# Side-chain changes in a minibinder against phosphoheptose isomerase

The target was phosphoheptose isomerase from the PVC group.

Target sequence: MATGLLRQQVMSKHILESARTIRALSNQTSTLDVSAQALIHVLKSGGKVLTAGNGGSAAEALHMAEELTGRFRSNRRSLPGIALVADATALTCIGNDFGFDFVFSRQVEGLGKPGDLLVLFSTSGLAKNLLAAYQAARQRKLKTLAVLGRDGGMLKGLADYEILVPGRCTERIQEAHQVVLHLLLDAVEQAFA

Starting binder sequence: SKLTQEQIKKAAEEFKKKYDARVVPVKYGDLTLYIAVPKKPQPYDYVLVSEDGAFPILDKDLLRRFLKKNWPNFTDEELDQILKDLD

In silico complex, binder last:
């Protein structure tokens, strides 16, 4: 009973922290709209969207790409989204042969074309494989969107478009990143309805 | 895992040979880093060799940011001099 009440108190604290983190996004609707417009422009111009992230942010990268190619809510046409985490054989081949720092950048080099968009999800902004992907995107003349957390790390201020979710906890930041990706996808849904 | 100072130096020398690169040592306390500048055109301007291995860096702006984030006791004056020494 006492242990269970302490767990409930911890659970309530986490839920409230998530709500505060998500509510703070309401202070960034201008930035969110600019990013959504960039995403829509790339897709309407015939470009494709590449997504990348590590760990829980890899799941968000998969989710965003799947909802472009599949759908978010309505039956709009399929849109080109590729998650660079999806091909396990590419990840193991590149990781084994070139190093894990390059598992995304080598795919950007091979798949990215001028006018495409690279979307990076990172709660810390410190991952070298995401910085390498950004560098490859610049060389290939892709647009870049960074969905970041904390202080943005090494990626702060680098991408063409940036959404920064401040905070200290990876999980709370990833919960807000999920809201961000759905807001962007809703805007795409409306533009292609 | 982190590379030793001997491993870092060896990696820099291997890069120098493989890519015909100029290699510039950079001191950070007791640690020596190496910045390789390839003489032949590459998709990147620099390779930073550190405890974390070799990592390509596109240009001076990114190199400066990478150095400051990973070795935060570099002053702006030290970073300016490091970048000037690469020319």
């Amino acid at each position: 009973m006492a242990t269970g009440l302490l767990r409930q108190q911890v659970m309530s604290k986490h839920i409230l922290e998530s709500a505060r983190t998500i509510r703070a996004l309401s202070n960034q609707t201008s930035t969110l709209d600019v990013s959504a417009q960039a995403l829509i422009h790339v897709l309407k111009s015939g470009g494709k969207v590449l997504t990348a992230g590590n760990g829980g942010s890899a799941a968000e990268a998969l989710h965003m790409a799947e909802e472009l190619t599949g759908r978010f809510r309505s039956n709009r046409r399929s849109l080109p989204g590729i998650a660079l985490v999806a091909d396990a054989t590419a990840l193991t081949c590149i990781g084994n042969d070139f190093g894990f720092d390059f598992v995304f950048s080598r795919q950007v080099e091979g798949l990215g074309k001028p006018g495409d968009l690279l979307v990076l999800f990172s709660t810390s902004g410190l991952a070298k494989n995401l910085l390498a992907a950004y560098q490859a995107a610049r060389q290939r003349k892709l647009k870049t969107l960074a969905v970041l957390g904390r202080d943005g790390g090494m990626l702060k201020g680098l991408a063409d478009y940036e959404i920064l979710v401040p905070g200290r906890c990876t999980e709370r930041i990833q919960e807000a990143h999920q809201v961000v990706l759905h807001l962007l996808l809703d805007a795409v849904e409306q533009a292609f309805a | 895992s982190k590379l030793t100072q001997e491993q870092i130096k060896k990696a820099a020398e291997e890069f120098k040979k493989k890519y015909d690169a100029r290699v510039v040592p950079v001191k950070y306390g007791d640690l020596t880093l190496y910045i390789a500048v390839p003489k032949k055109p590459q998709p990147y301007d620099y390779v930073l060799v550190s405890e974390d291995g070799a990592f390509p860096i596109l240009d001076k702006d990114l190199l400066r940011r990478f150095l400051k984030k990973n070795w935060p006791n570099f002053t702006d004056e030290e970073l300016d001099q490091i970048l000037k020494d690469l020319d």

Every structure and binding outcome below is a prediction from a modelled interface, not a measurement.

## 1. Phe66 to Ile

The starting design served as the first template. Its Phe66, in helix 2, rested against target Leu131 and Met154. Modelled in complex with the target, the Ile variant was seemingly no different as a binder and was not kept. Ile66 met target Leu158 instead, so one hydrophobic contact may have compensated for the others.

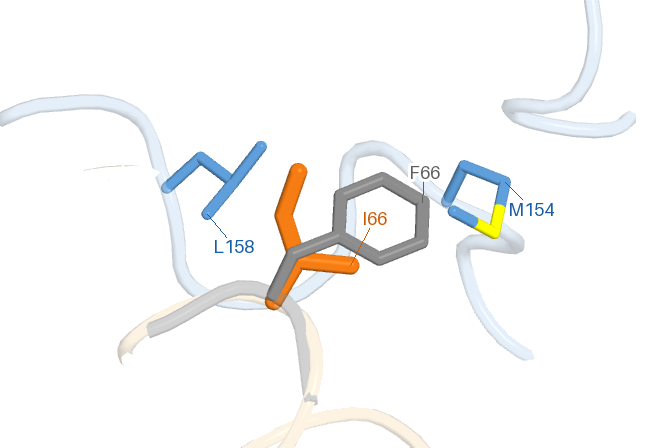
Phe66 to Ile near target Met154 and Leu158, with the old binder overlaid on the new pose (old side chain gray, new orange, target residues blue). Dashes in these pictures mark polar contacts in a single prediction; a bond that most other predictions lack is treated as absent in the text.

## 2. Phe55 to Arg

Binder Phe55, in strand 4, lay among target Phe102, Lys128, Leu131 and Ala132. The Arg form was predicted to perform far worse than the template. No reliable bound arrangement emerged, plausibly because a positive charge suited neither the hydrophobic patch nor the lysine beside it.

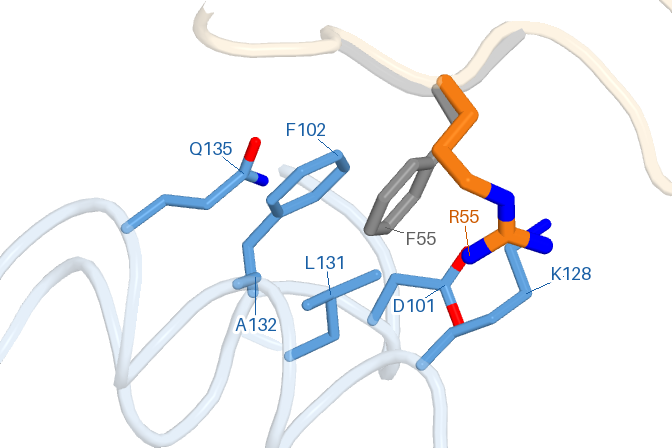
Phe55 to Arg, overlaid on the earlier pose, with target Asp101, Phe102, Lys128, Leu131, Ala132 and Gln135.

## 3. Ile57 to Tyr

Ile57, also in the binder's strand 4, only grazed target Gln135. Tyr registered no appreciable change in predicted binding, and the template stood. The ring merely brushed target Leu131 and Gln135, suggesting a peripheral position. Elsewhere, binder Arg65 gained contact with target Met154, while binder Phe66 lost target Leu131.

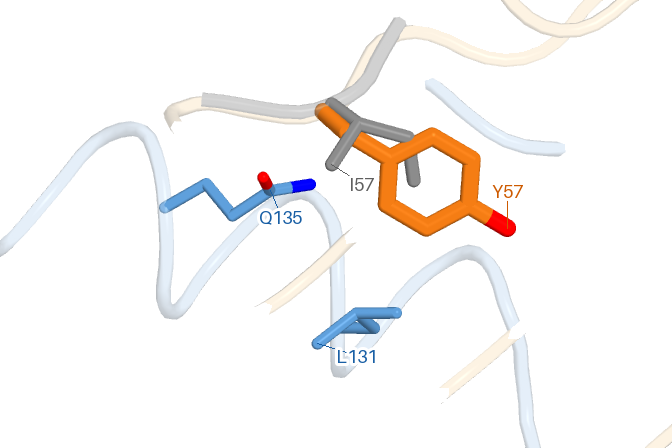
Ile57 to Tyr beside target Leu131 and Gln135.

## 4. Phe55 to Tyr

This round added a hydroxyl to the binder ring that contacted target Phe102, Lys128, Leu131 and Ala132. Relative to the template, the computed outcome was strongly negative for binding. The variant could not be placed on the target with confidence. The site may have lacked either room or a hydrogen-bond partner for the hydroxyl.

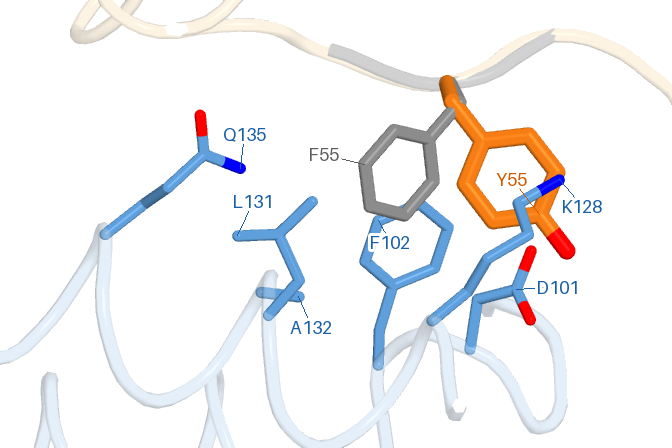
Phe55 to Tyr, overlaid on the earlier pose, with target Asp101, Phe102, Lys128, Leu131, Ala132 and Gln135.

## 5. Asp52 to Tyr

Asp52, in a binder loop, made only marginal contact with target Lys128. Following the change to Tyr, predicted binding was greatly enhanced, and the variant became the template. Tyr52 lay against target Leu126 and Met154, probably covering nonpolar surface that a short, charged side chain could not. The binder also sat differently in this model, giving several other residues new partners.

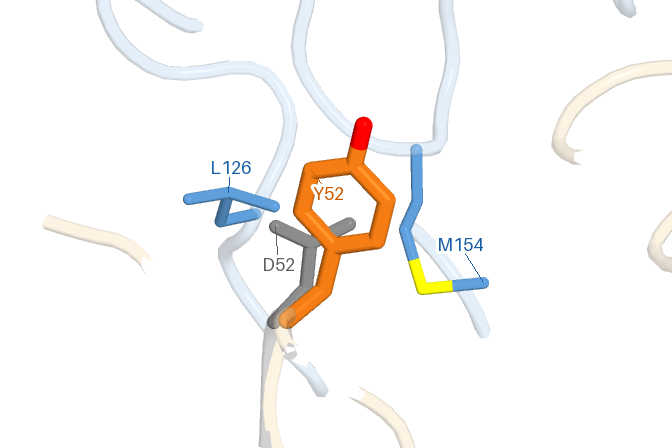
Asp52 to Tyr near target Leu126 and Met154, with the old binder overlaid on the new pose.

## 6. Phe55 to Glu

In the new template, binder Phe55 contacted target Leu126, Lys128, Leu131 and Met154. Glu gave a much worse predicted binder. Of those partners only Leu131 remained, and no salt bridge formed with target Lys128. As with Arg and Tyr, polarity appeared unwelcome here.

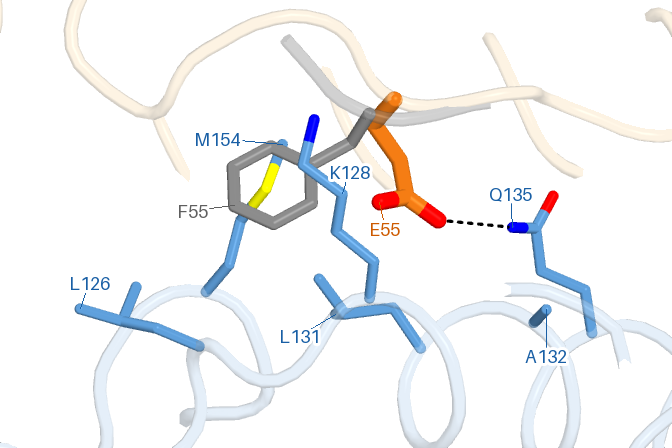
Phe55 to Glu among target Leu126, Lys128, Leu131, Ala132, Gln135 and Met154.

## 7. Arg65 to Lys

Binder Arg65, in helix 2, hydrogen-bonded to target Tyr134 and the backbone of target Leu158. It also leaned on that leucine and, despite their like charges, on target Arg138. The modelled Lys variant was seemingly a far weaker binder. Lys65 kept the packing and the nearby like charge but lost both hydrogen bonds, which probably required arginine's broad guanidinium group. A new bond from binder Lys69 to the backbone of target Gly157 evidently did not compensate.

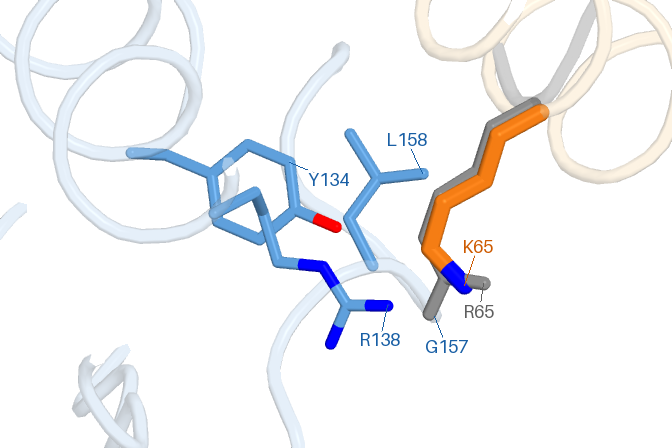
Arg65 to Lys with target Tyr134, Arg138, Gly157 and Leu158.

## 8. Asn70 to Phe

Binder Asn70, in helix 2, touched target Met154 and hydrogen-bonded to its backbone. Against the target, the Phe form was expected to perform far worse than the template. The ring retained the contact but could not form the bond. Binder Tyr52, Phe66 and Lys69 also lost their packing against target Leu126, Met154 and Leu158, respectively, suggesting that the added bulk disturbed its neighbours.

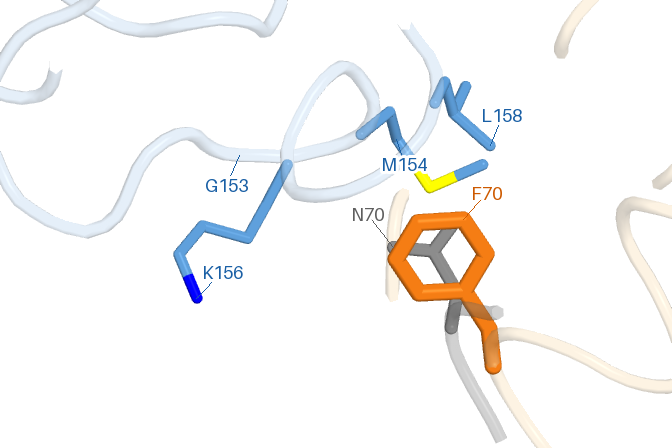
Asn70 to Phe with target Gly153, Met154, Lys156 and Leu158.

## 9. Tyr44 to Phe

Tyr44, in a binder loop, rested on target Phe102. In the prediction, Phe amounted to no real change from the template and was not adopted. It kept the same contact, so the hydroxyl appeared dispensable. Binder Lys69 gained a hydrogen bond to the backbone of target Gly157, without evident benefit.

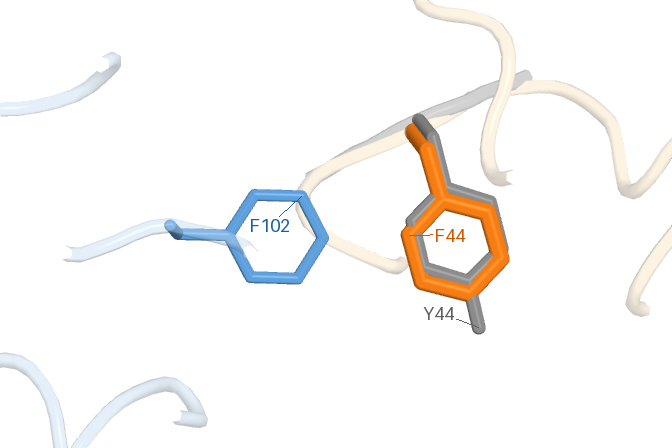
Tyr44 to Phe beside target Phe102.

## 10. Asn70 to Lys

Lys replaced the binder asparagine that bonded to the backbone of target Met154. The computed outcome was positive for binding, and Lys70 joined Tyr52 in the template. Still touching target Met154, it hydrogen-bonded to the backbones of target Gly153, Met154 and Lys156. Its long, flexible chain probably brought the amine within reach of this loop's carbonyls. Binder Tyr52 gained contact with target Gly153, whereas binder Arg65 and Lys69 lost packing against target Leu158 and Gly157, respectively.

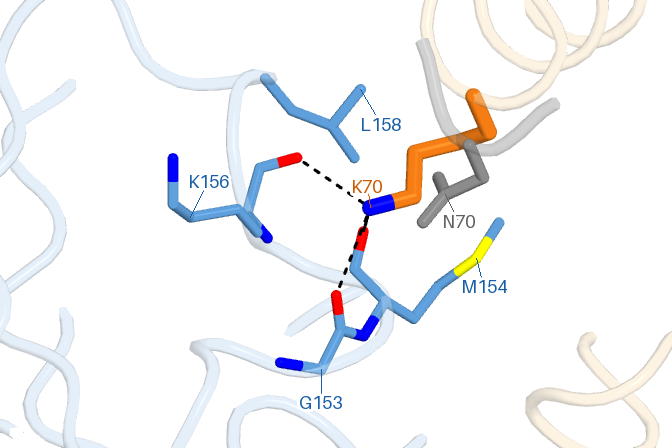
Asn70 to Lys with target Gly153, Met154, Lys156 and Leu158.

## 11. Leu58 to Ile

Leu58, in a binder loop, lay against target Gln135 and Gln139, and its backbone hydrogen-bonded to the former. Following the change to Ile, predicted binding was reduced. All of these interactions persisted, so the contacts did not explain the result. Branching nearer the backbone may have suited the loop less well.

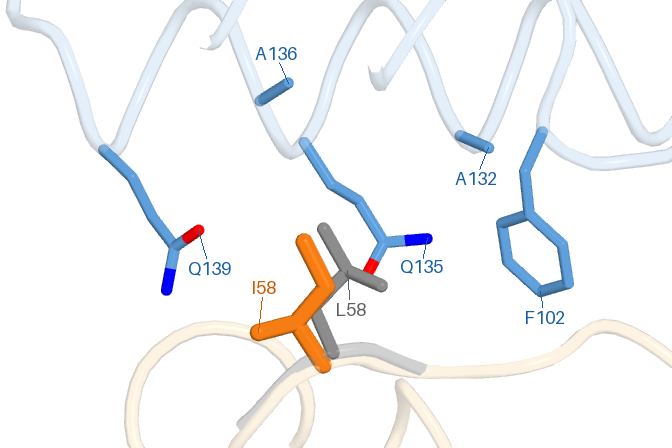
Leu58 to Ile with target Phe102, Ala132, Gln135, Ala136 and Gln139.

## 12. Tyr52 to Phe

Binder Tyr52 covered target Leu126, Gly153 and Met154. Phe brought essentially no change in predicted binding, and Tyr was retained. The new ring covered the same residues, which suggested that the gain in round 5 came from the ring rather than the hydroxyl.

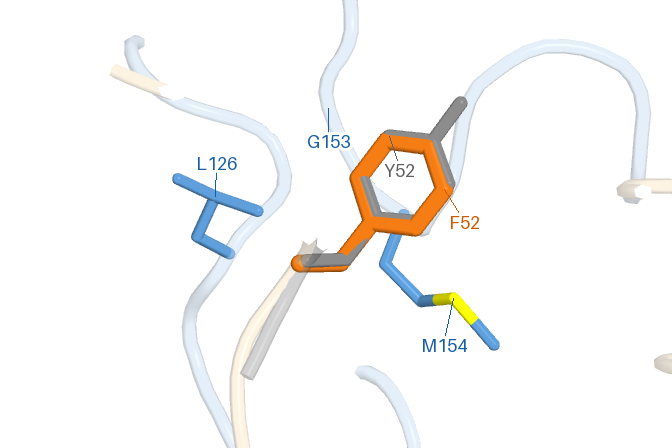
Tyr52 to Phe with target Leu126, Gly153 and Met154.

## 13. Phe66 to Lys

Binder Phe66 was by now surrounded by target Leu131, Tyr134, Gln135, Met154 and Leu158. Modelled with the target, the Lys variant was seemingly a much weaker binder. Its placement was too uncertain for contacts to be assigned. The cost of burying a charge among mostly hydrophobic side chains was a likely cause.

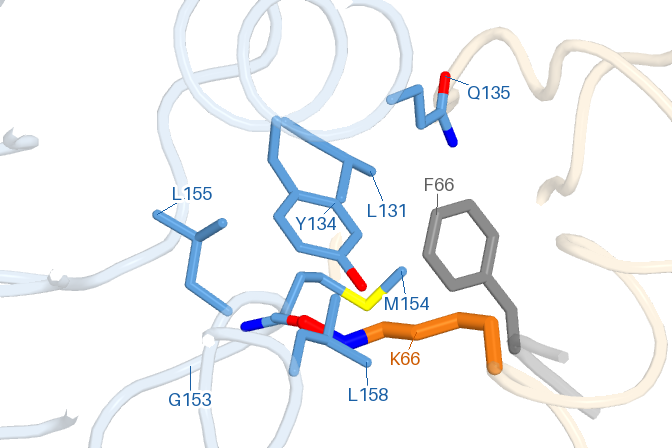
Phe66 to Lys with target Leu131, Tyr134, Gln135, Gly153, Met154, Leu155 and Leu158.

## 14. Leu62 to Phe

Binder Leu62, in helix 2, contacted target Gln135, Arg138 and Gln139. The Phe form was predicted to perform on a par with the template and was not carried forward. The ring kept those partners, and binder Lys69 reached target Gly157. However, binder Leu58 lost its packing against target Gln135, and binder Asp59 and Arg65 lost hydrogen bonds to target Gln139 and Tyr134, respectively. Gains and losses may have cancelled.

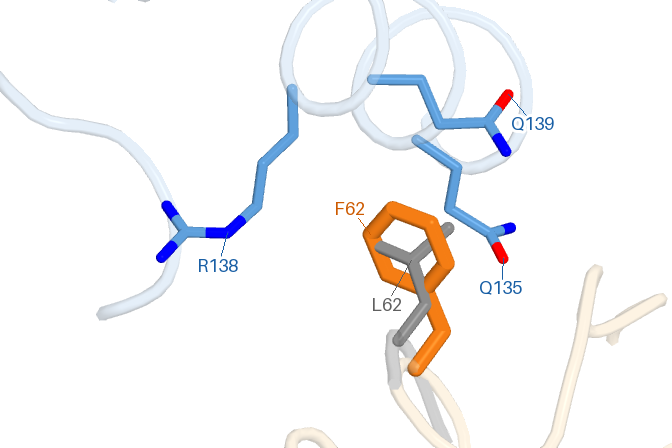
Leu62 to Phe with target Gln135, Arg138 and Gln139.

## 15. Phe66 to Tyr

A hydroxyl was added to the binder ring enclosed by target Leu131, Tyr134, Gln135, Met154 and Leu158. The prediction was a large regression from the template. Tyr66 lost target Tyr134 and Gln135 but kept the other partners. The pocket probably accommodated a longer, polar-tipped side chain poorly, consistent with the result for Lys.

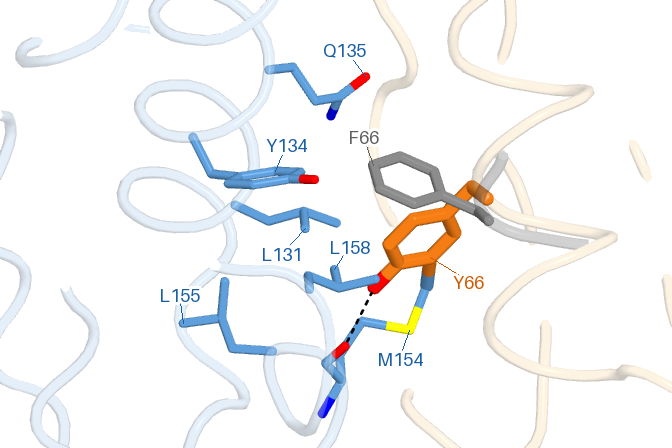
Phe66 to Tyr with target Leu131, Tyr134, Gln135, Met154, Leu155 and Leu158.

## 16. Tyr44 to Ile

Ile replaced the binder tyrosine that lay on target Phe102. Compared with the template, the computed outcome was negative for binding. Ile44 still touched that residue, so no lost partner accounted for the decline. Because Phe had been tolerated, ring-to-ring packing may have mattered more than hydrophobicity alone.

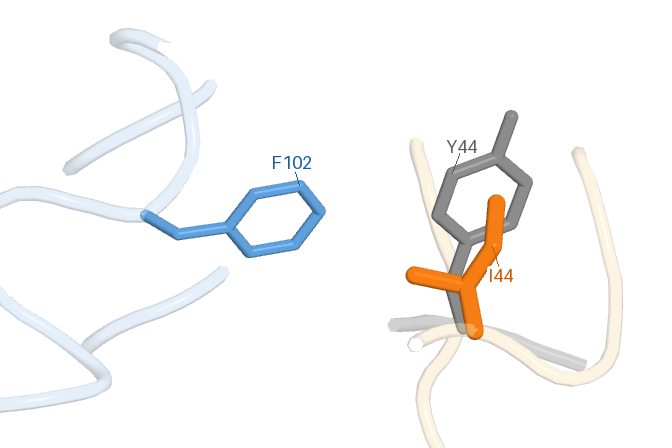
Tyr44 to Ile beside target Phe102.

## 17. Tyr52 to Asn

The ring of binder Tyr52 spanned target Leu126, Gly153 and Met154. After its replacement by Asn, modelled binding was reduced. Asn52 kept target Leu126 and Met154 but no longer reached Gly153, and binder Lys70 lost its bond to the backbone of target Met154. Like the original Asp, this small polar residue probably covered the patch less effectively than a ring.

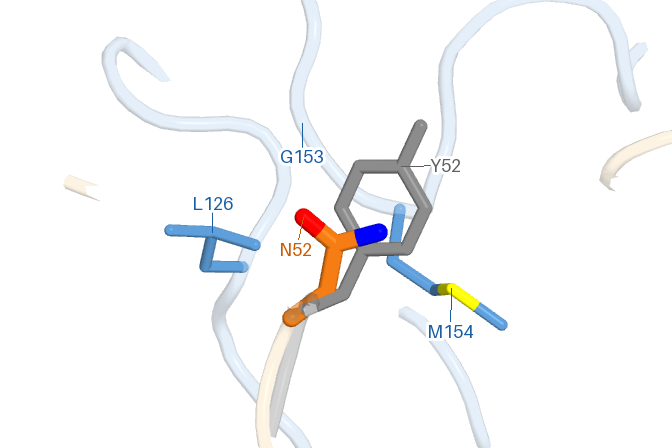
Tyr52 to Asn with target Leu126, Gly153 and Met154.

## 18. Phe66 to Ile

The change from round 1 recurred on the current template, where binder Phe66 contacted target Leu131, Tyr134, Gln135, Met154 and Leu158. Ile gave a better predicted binder and was kept. Ile66 itself packed only against target Gln135, so its own contacts did not explain the gain. Binder Pro56 and Lys70 newly reached target Asp101 and Leu158, respectively, while binder Arg65 lost its bond to the backbone of target Leu158. A smaller nonpolar residue may have let its neighbours settle more favorably once Tyr52 and Lys70 were present.

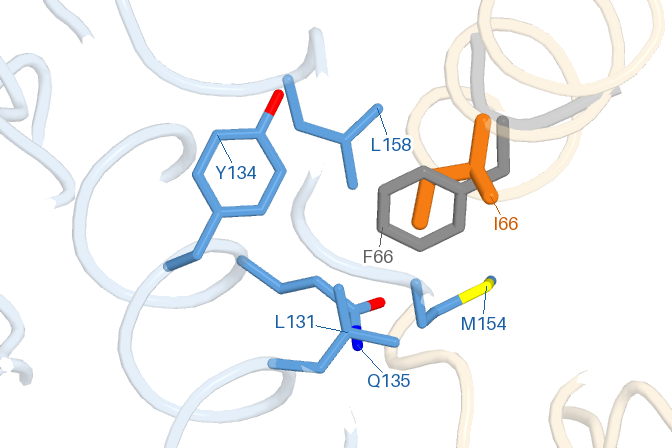
Phe66 to Ile with target Leu131, Tyr134, Gln135, Met154 and Leu158.

## Final design and target preferences

The best design combined Asp52 to Tyr, Phe66 to Ile and Asn70 to Lys. It was predicted to bind far better than the start, and its interface was modelled with confidence.

Final binder sequence: SKLTQEQIKKAAEEFKKKYDARVVPVKYGDLTLYIAVPKKPQPYDYVLVSEYGAFPILDKDLLRRILKKKWPNFTDEELDQILKDLD

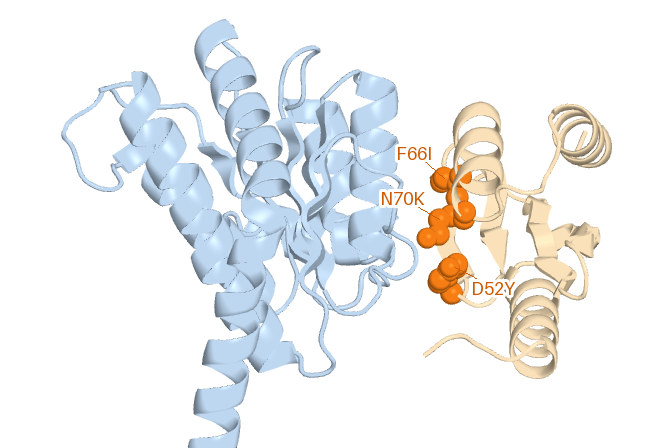
The final complex, with the target pale blue, the binder pale orange and side chains differing from the start as orange spheres.

The predictions favored hydrophobic coverage of the target surface around Leu126, Leu131 and Met154. On the binder, this meant Phe at position 55 and an aromatic ring, Tyr or Phe, at 52. Either ring also served at binder position 44, against target Phe102. Binder position 66 was best kept nonpolar, with Ile matching Phe in the starting design and surpassing it in the later template.

Around this core, the models favored hydrogen bonds from binder Lys70 to the target backbone at Gly153, Met154 and Lys156, and from binder Arg65 to target Tyr134. The backbones of binder Pro56 and Leu58 held target Gln135 in both the starting and final designs. Binder positions 57 and 62 each accepted an aromatic residue without predicted gain.

The predictions argued against a charge or a hydroxyl at binder positions 55 and 66, a small polar residue at 52, Ile at 44 or 58, Lys at 65 and Phe at 70.